# Mutating a nanobody against a putative metal-sulfur cluster biosynthetic enzyme

Target, from Desulfomonile tiedjei (possibly one domain of the enzyme): MSRRDELEQVLSQIIDPETGLSIVRMEIIHDLAEHDGKVSLVFRPSSPVCPMAYSLANAIKQKIGSIEWVDSVTINVENFVRADHLQSLLNG

Starting nanobody: QVQLQESGGGLVQAGGSLRLSCAASGSISKDNLMGWYRQAPGKEREFVAGIASSGSTGYADSVKGRFTISRDNAKNTVYLQMNSLKPEDTAVYYCAVSLYGIGDELWPIPEIYDYWGQGTQVTVSS

Structure prediction before any mutation:
């Protein structure tokens, strides 16, 4: 199983309680990449005022970080009114 | 959507105890993080305690050893047992939930909490 497949598998475990569907179907994770245990992605909520942006982005970071070969997770935040604040919390 | 209802606040003398409850209803994820914040007049809202569905807990330094957070996952209800109360504990206590939370170093960051209750007043007289 590839490292990419493991990343997608753990991300699929994050379920939107309103829809019952995995967040990977919401197209909010983009440019997912891995190199030597360093994972990067773009978090782009569908609305710039997404009320759950902090909670979702934190869950994404924690699920990826739970994988034993992951050394770091970098999340760039786009399309969010408080993108800089959220990005600094996730990556600091 | 989620609604939170706090109860158990009131007036108590210093050294006394209170137990707060918060019941969550609505579309709640199986794995979630619930917590308590408080806000005294003229002060910013501050973290008190948090508890994940796993049972992991976190506390503000000012309440460690005096307050105990617990939860009943079947009822989606969180409790805050407050012992050895001091006048400086006087505040409105707010319950909060993070729908995707799994317990982490971000417990004290209010933005990770998606829903908040209306608050319950705790007044500790000297």
């Amino acid at each position: 199983m590839s490292r990419r497949d493991e990343l997608e598998q753990v991300l699929s475990q994050i379920i939107d309680p309103e829809t019952g569907l995995s967040i990977v179907r919401m197209e909010i994770i983009h440019d997912l990449a891995e190199h030597d245990g360093k994972v990067s992605l773009v978090f782009r909520p569908s609305s710039p005022v997404c009320p759950m942006a902090y909670s979702l982005a934190n869950a994404i970071k924690q699920k990826i970080g739970s994988i034993e070969w992951v050394d770091s997770v970098t999340i760039n935040v786009e399309n969010f009114v408080r993108a800089d604040h959220l990005q600094s919390l996730l990556n600091g | 959507q989620v609604q939170l209802q706090e109860s158990g606040g009131g007036l108590v003398q210093a050294g006394g105890s209170l137990r707060l409850s918060c019941a969550a209803s609505g579309s709640i994820s199986k794995d979630n993080l619930m917590g308590w914040y408080r806000q005294a007049p003229g002060k910013e809202r501050e973290f008190v305690a948090g508890i994940a569905s796993s049972g992991s807990t976190g506390y503000a330094d000012s309440v460690k050893g005096r307050f105990t957070i617990s939860r009943d996952n079947a009822k989606n209800t969180v409790y805050l047992q407050m012992n050895s109360l001091k006048p400086e504990d006087t505040a409105v206590y707010y319950c909060a939930v993070s729908l995707y939370g799994i317990g982490d170093e971000l417990w004290p960051i209010p933005e990770i909490y998606d829903y908040w209750g209306q608050g319950t007043q705790v007044t500790v007289s000297s």

The site comprised target helices bearing M52, Y54, S55, N58 and L89, together with loop residues such as I14, P17 and R82. The binder reached it mainly through CDR3: Y100 lay between the target's P17 loop and S55 helix, E111 formed a salt bridge with target R82, and D114 hydrogen-bonded to target S55.

Numbering is sequential along each chain and follows no antibody scheme. All structures and binding effects here are predictions, and experiments might show otherwise.

## Trial 1: I109T + I112F

When I109T + I112F was made in the binder, predicted binding went up. I112 had only grazed target Y54 and S55, whereas F112 packed against target Y54, N58, L89 and L90. T109 gave up contact with target L89, and binder E111 traded its salt bridge for contact with that leucine. Binder W107 reached target N58 and Q62.

The larger ring plausibly suited this mostly hydrophobic patch, though neither mutation was tested alone. Both were carried forward as the running best.

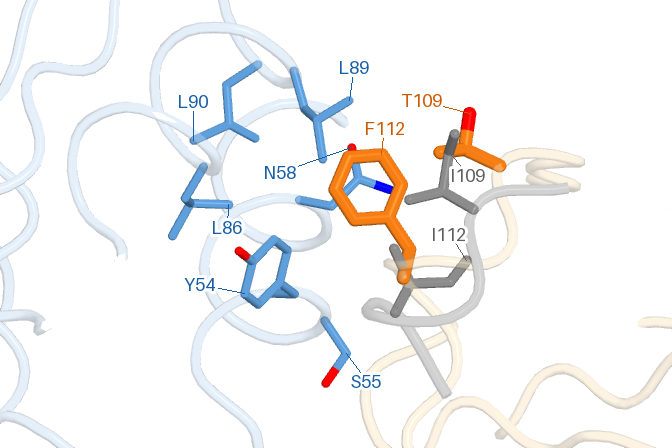
I109T + I112F near target Y54, N58, L89 and L90, with old side chains gray, new ones orange and target residues blue. Dashes in these pictures mark polar contacts in a single prediction; the discussion ignores those that don't recur across predictions.

## Trial 2: Y100R

With Y100R, the target was predicted to be held far more weakly. Y100 had lain against target I14, D16, P17, M52, S55 and L56, hydrogen-bonding to D16. The arginine variant could not be placed reliably, perhaps because a flexible, charged chain suited these largely nonpolar surroundings poorly. Tyrosine stayed.

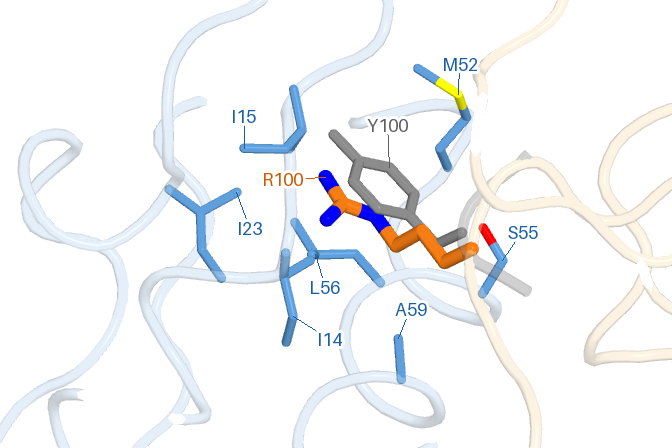
Y100R overlaid on the earlier pose, near target I14, M52, S55 and L56.

## Trial 3: S27N

The S27N form gripped the target less tightly in the model and was dropped. In CDR1, S27 had brushed target E18, while N27 found no lasting partner. Elsewhere, binder Y100 exchanged target D16 and P17 for A59 and the I15 backbone, and the backbone of binder G101 bonded to target N58. These changes did not clearly explain the loss.

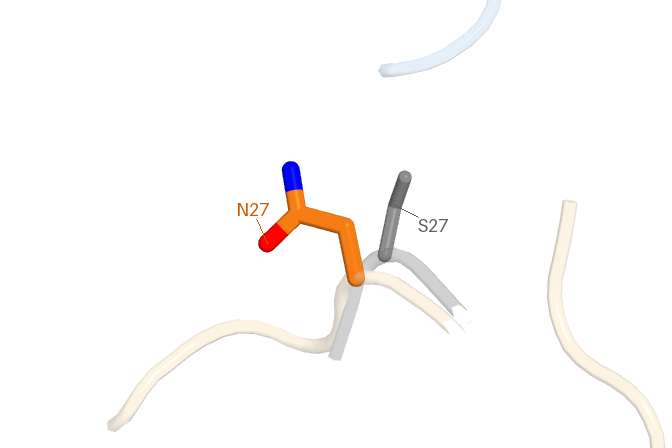
S27N, with the old binder overlaid on the new pose and no target residue near enough to draw.

## Trial 4: Y100K

Following Y100K, the complex showed greatly impaired predicted binding. No dependable arrangement emerged to replace the tyrosine's packing and hydrogen bond. As with arginine, exchanging a flat ring for a positive charge was the likely problem, and the running best stood.

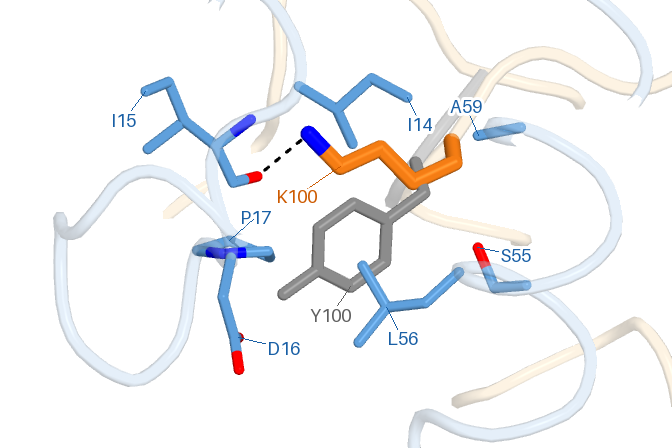
Y100K beside target I14, D16, P17 and L56.

## Trial 5: S27G + L99F

When S27G + L99F was made, predicted binding stayed about the same. F99 touched target P17 and M52 just as leucine had, so the ring brought no new partners. G27 lost the faint contact with target E18, and binder Y100 lost its hydrogen bond to target D16. Neither mutation was kept.

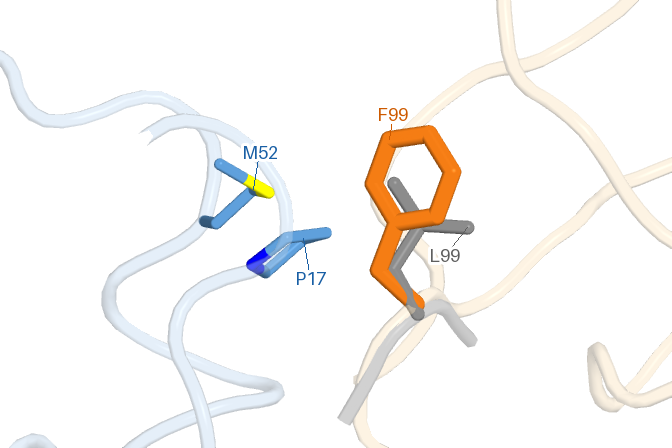
L99F beside target P17 and M52.

## Trial 6: D114V

With D114V, the target was predicted to be held more tightly. Valine kept the aspartate's contact with target M52 but could not hydrogen-bond to target S55. The binder shifted: its Y100 left target D16 and P17 for A59 and the I15 backbone, and its G101 backbone bonded to target N58.

The same exchange had accompanied a loss in trial 3, so the benefit more likely came from replacing a charge beside methionine with a nonpolar group. D114V joined the running best.

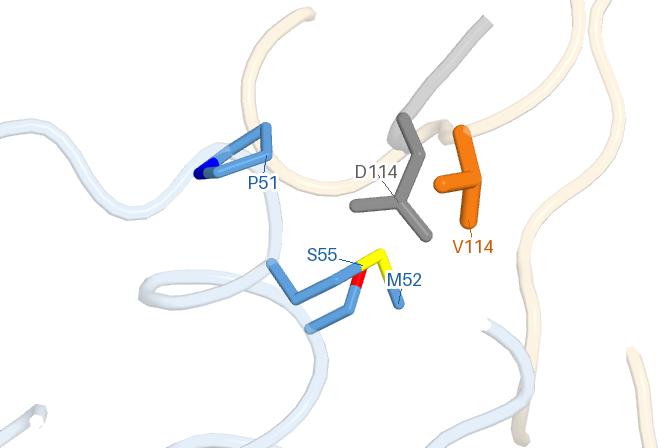
D114V beside target P51, M52 and S55.

## Trial 7: Y100H + L106I

The Y100H + L106I form had a far weaker computed grip and was discarded. H100 still touched target A59 but lost the tyrosine's packing against target I14 and its bond to the I15 backbone. I106 met target L89 as leucine had. The contacts pointed to the smaller, more polar histidine, although its effect was not isolated.

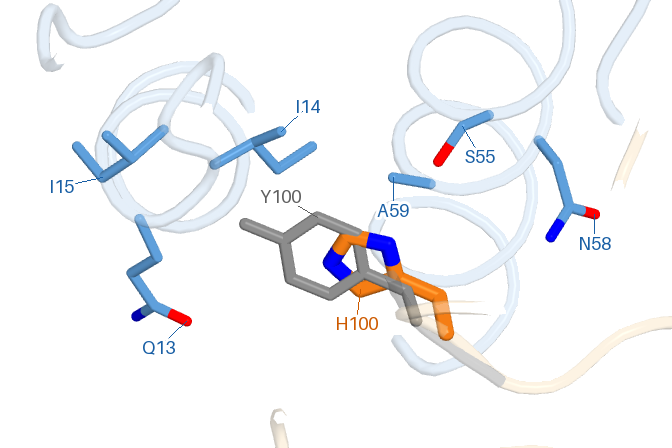
Y100H near target I14, I15 and A59.

## Trial 8: L99A

Following L99A, modelled binding was impaired. Leucine had spanned target P17, M52 and S55, whereas alanine reached only M52. Binder Y100 gained target S55 and L56, but binder L106 and F112 lost target L89 and L86, respectively. A methyl group was probably too small for this space, and leucine stayed.

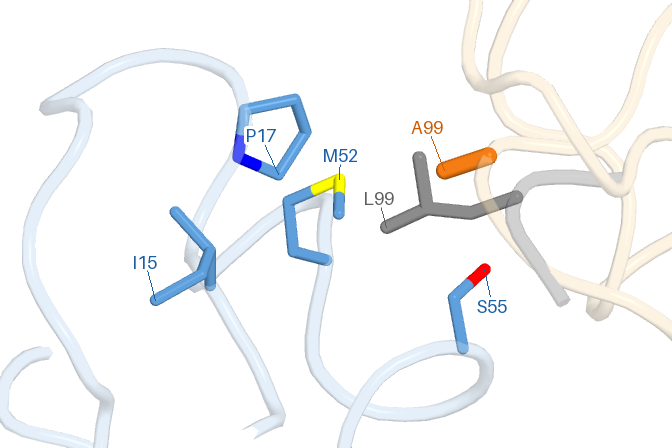
L99A near target P17, M52 and S55.

## Trial 9: G101P + T109I

When G101P + T109I was made, predicted binding rose. P101 preserved the backbone hydrogen bond to target N58, and the restored I109 packed against target L89, which threonine had scarcely reached. Binder Y100 left target I14 and I15 and gained K63.

Proline may have stiffened CDR3 in a useful shape, and isoleucine may have added hydrophobic burial, but their shares could not be separated. Both entered the running best.

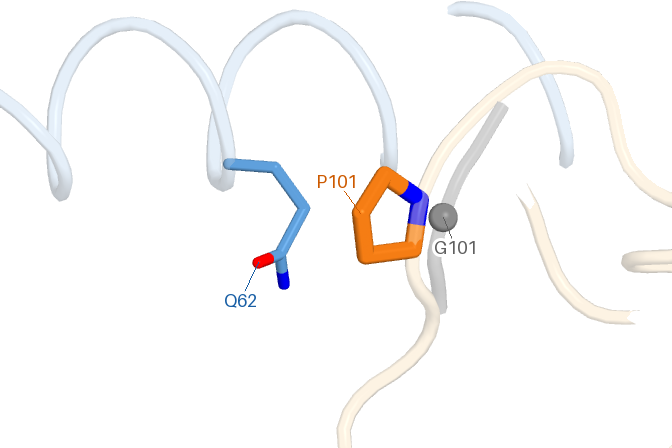
G101P near target Q62.

## Trial 10: Y100W

With Y100W, the expected hold on the target was weaker. Tyrosine had touched target A59 and K63, while tryptophan lay against M52, S55 and A59. The bulkier ring may have fitted less comfortably, although the contacts alone did not show why. It was not adopted.

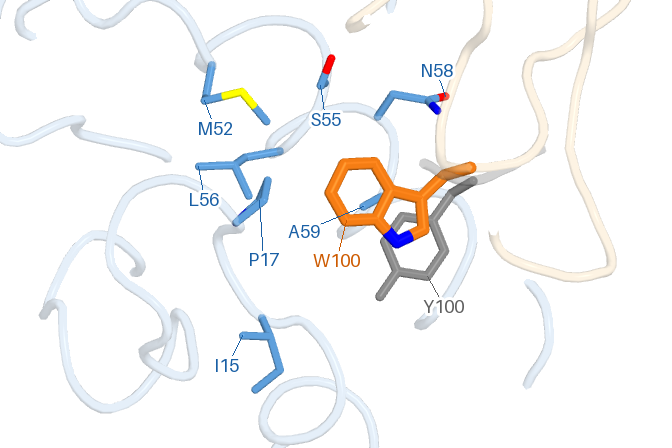
Y100W near target M52, S55 and A59.

## Trial 11: E111Y

The E111Y form was predicted to grip less tightly. In the running best, E111 rested against target Y54 and again formed a salt bridge with target R82. Tyrosine touched both, plus target H85, but lacked the charge. Binder Y100 also lost target K63, and binder F112 lost target L86. The charge pair seemed worth more than the added packing, and glutamate stayed.

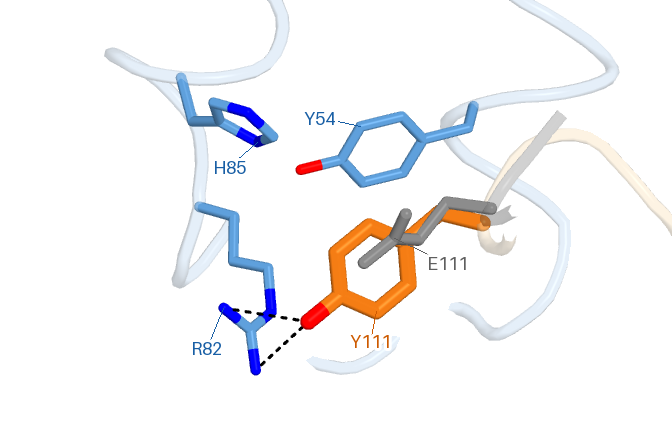
E111Y beside target Y54, R82 and H85.

## Trial 12: Y100W + D104P

Following Y100W + D104P, computed binding was severely impaired. W100 kept target A59 and exchanged K63 for M52, S55 and L56. Binder position 104 had no stable target contact before or after. Since Y100W alone had cost less, proline appeared to add a penalty in this background, perhaps by straining the loop. The pair was dropped.

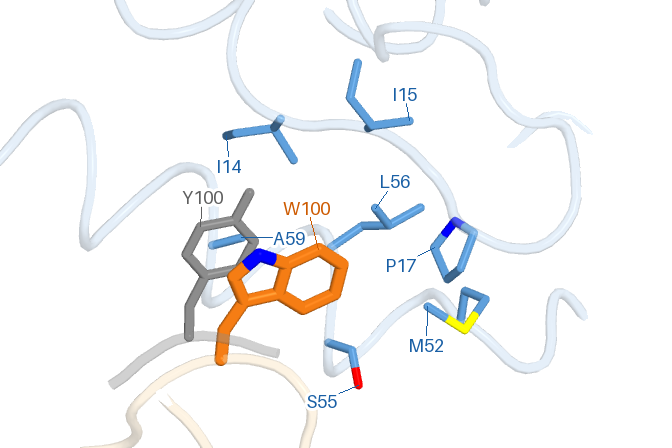
Y100W near target M52, S55, L56 and A59.

## Trial 13: L99D + F112I

When L99D + F112I was made, predicted binding fell sharply. L99 had covered target P17, and F112 had covered target Y54, N58, L86 and L89, but the variant's position on the target was uncertain. The new charge, the missing ring or both could have been responsible. Neither mutation was kept.

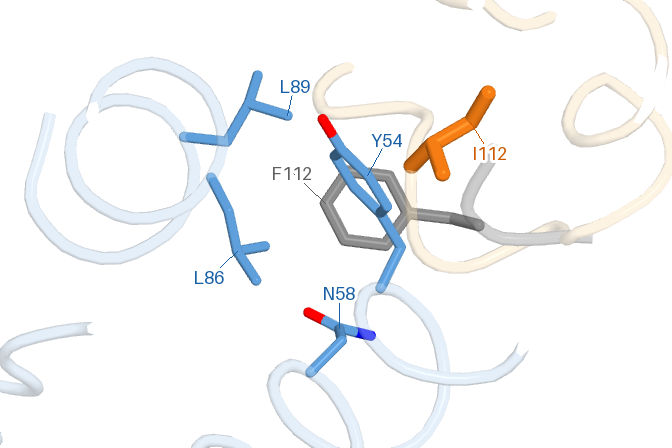
F112I among target Y54, N58, L86 and L89.

## Trial 14: L99V

With L99V, the target was held more weakly in the model. The shorter valine only skimmed target P17 and M52. Binder Y100 regained target I14, I15 and M52 while losing K63, and binder L106 and F112 lost the same contacts as with L99A. Reach seemed to matter at position 99, and leucine remained.

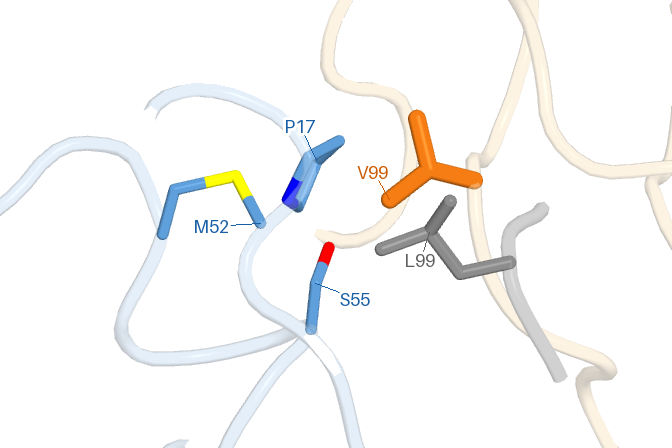
L99V near target P17, M52 and S55.

## Trial 15: P101N + F112P

The P101N + F112P form had a much weaker predicted grip and was set aside. P101 had bonded through its backbone to target N58, and F112 had lain across the target's Y54 patch; the variant gave no trustworthy geometry for comparison. Losing the ring and moving a backbone constraint within CDR3 were both plausible causes.

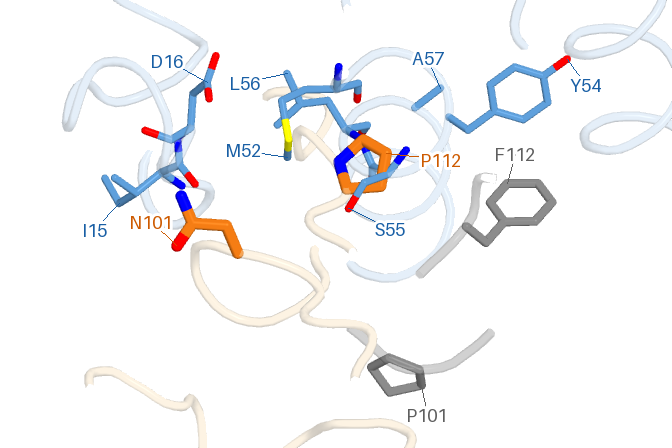
P101N + F112P overlaid on the earlier pose, near target M52, Y54 and S55.

## Trial 16: L99D + E111D

Following L99D + E111D, the complex showed impaired predicted binding, and the running best stood. D99 lost leucine's contact with target P17, whereas D111 kept both target Y54 and the R82 salt bridge, making position 99 the likelier cause. The loss was milder than in trial 13, which also included L99D, suggesting that F112I had contributed there.

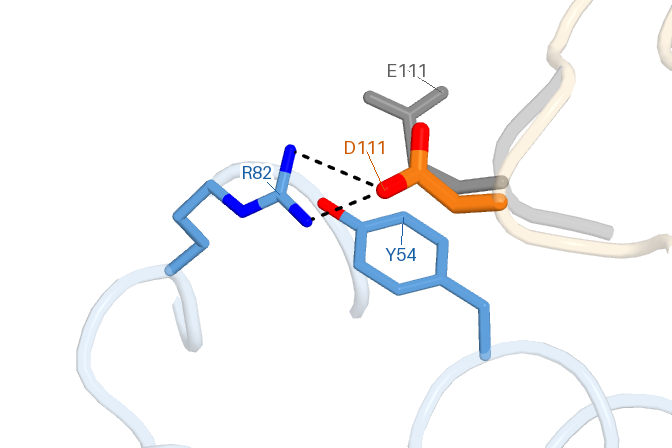
E111D beside target Y54 and R82.

## Trial 17: Y100F + G103E

When Y100F + G103E was made, predicted binding went down. F100 kept target A59 and exchanged K63 for I14, S55 and L56. E103 hydrogen-bonded to target N58 and Q62, where glycine had only grazed Q62. These added contacts did not explain the decline, which might have reflected the missing hydroxyl, lost glycine flexibility or a partly buried charge. Neither mutation was kept.

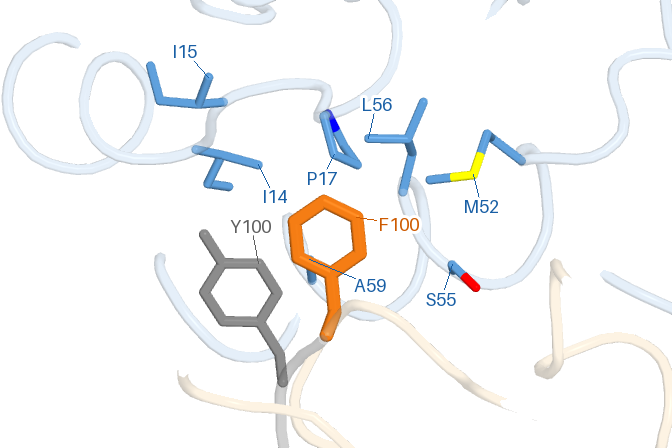
Y100F near target I14, S55, L56 and A59.

## The final design

The overall best came from trial 9 and carried G101P + I112F + D114V, with position 109 back at isoleucine. It was predicted to bind far better than the start, with moderate confidence in its modelled interface.

Final nanobody: QVQLQESGGGLVQAGGSLRLSCAASGSISKDNLMGWYRQAPGKEREFVAGIASSGSTGYADSVKGRFTISRDNAKNTVYLQMNSLKPEDTAVYYCAVSLYPIGDELWPIPEFYVYWGQGTQVTVSS

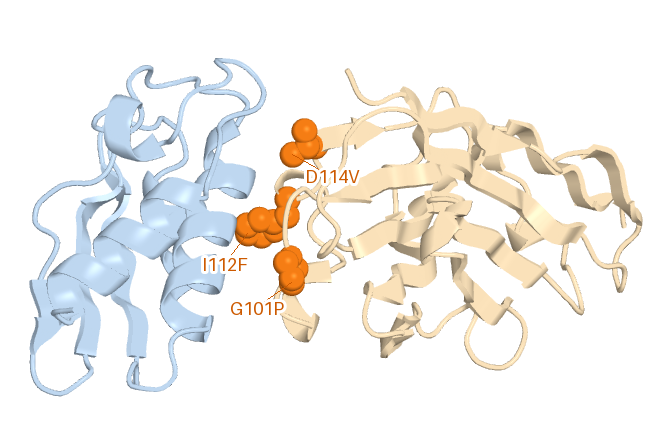
The final complex, with the target pale blue, the binder pale orange and the side chains of G101P + I112F + D114V as orange spheres.

## What this target wants from a binder

The predictions favored a largely hydrophobic CDR3 face. An aromatic F112 covered target Y54, N58, L86 and L89, aliphatic L106 and I109 met target L89, and a nonpolar V114 sat against target M52. Polar support came from an acidic residue at binder position 111, paired with target R82, and from the P101 backbone, bonded to target N58. Binder position 99 suited a hydrophobic side chain long enough to reach target P17, with phenylalanine appearing tolerable in place of leucine. At position 100, tyrosine was favored over every variant that replaced it, even though its partners shifted.

The predictions argued against a positive charge or tryptophan at 100, short or acidic residues at 99, and giving up the charge at 111. Paired mutations also cautioned against removing the ring at 112 or placing proline at 104.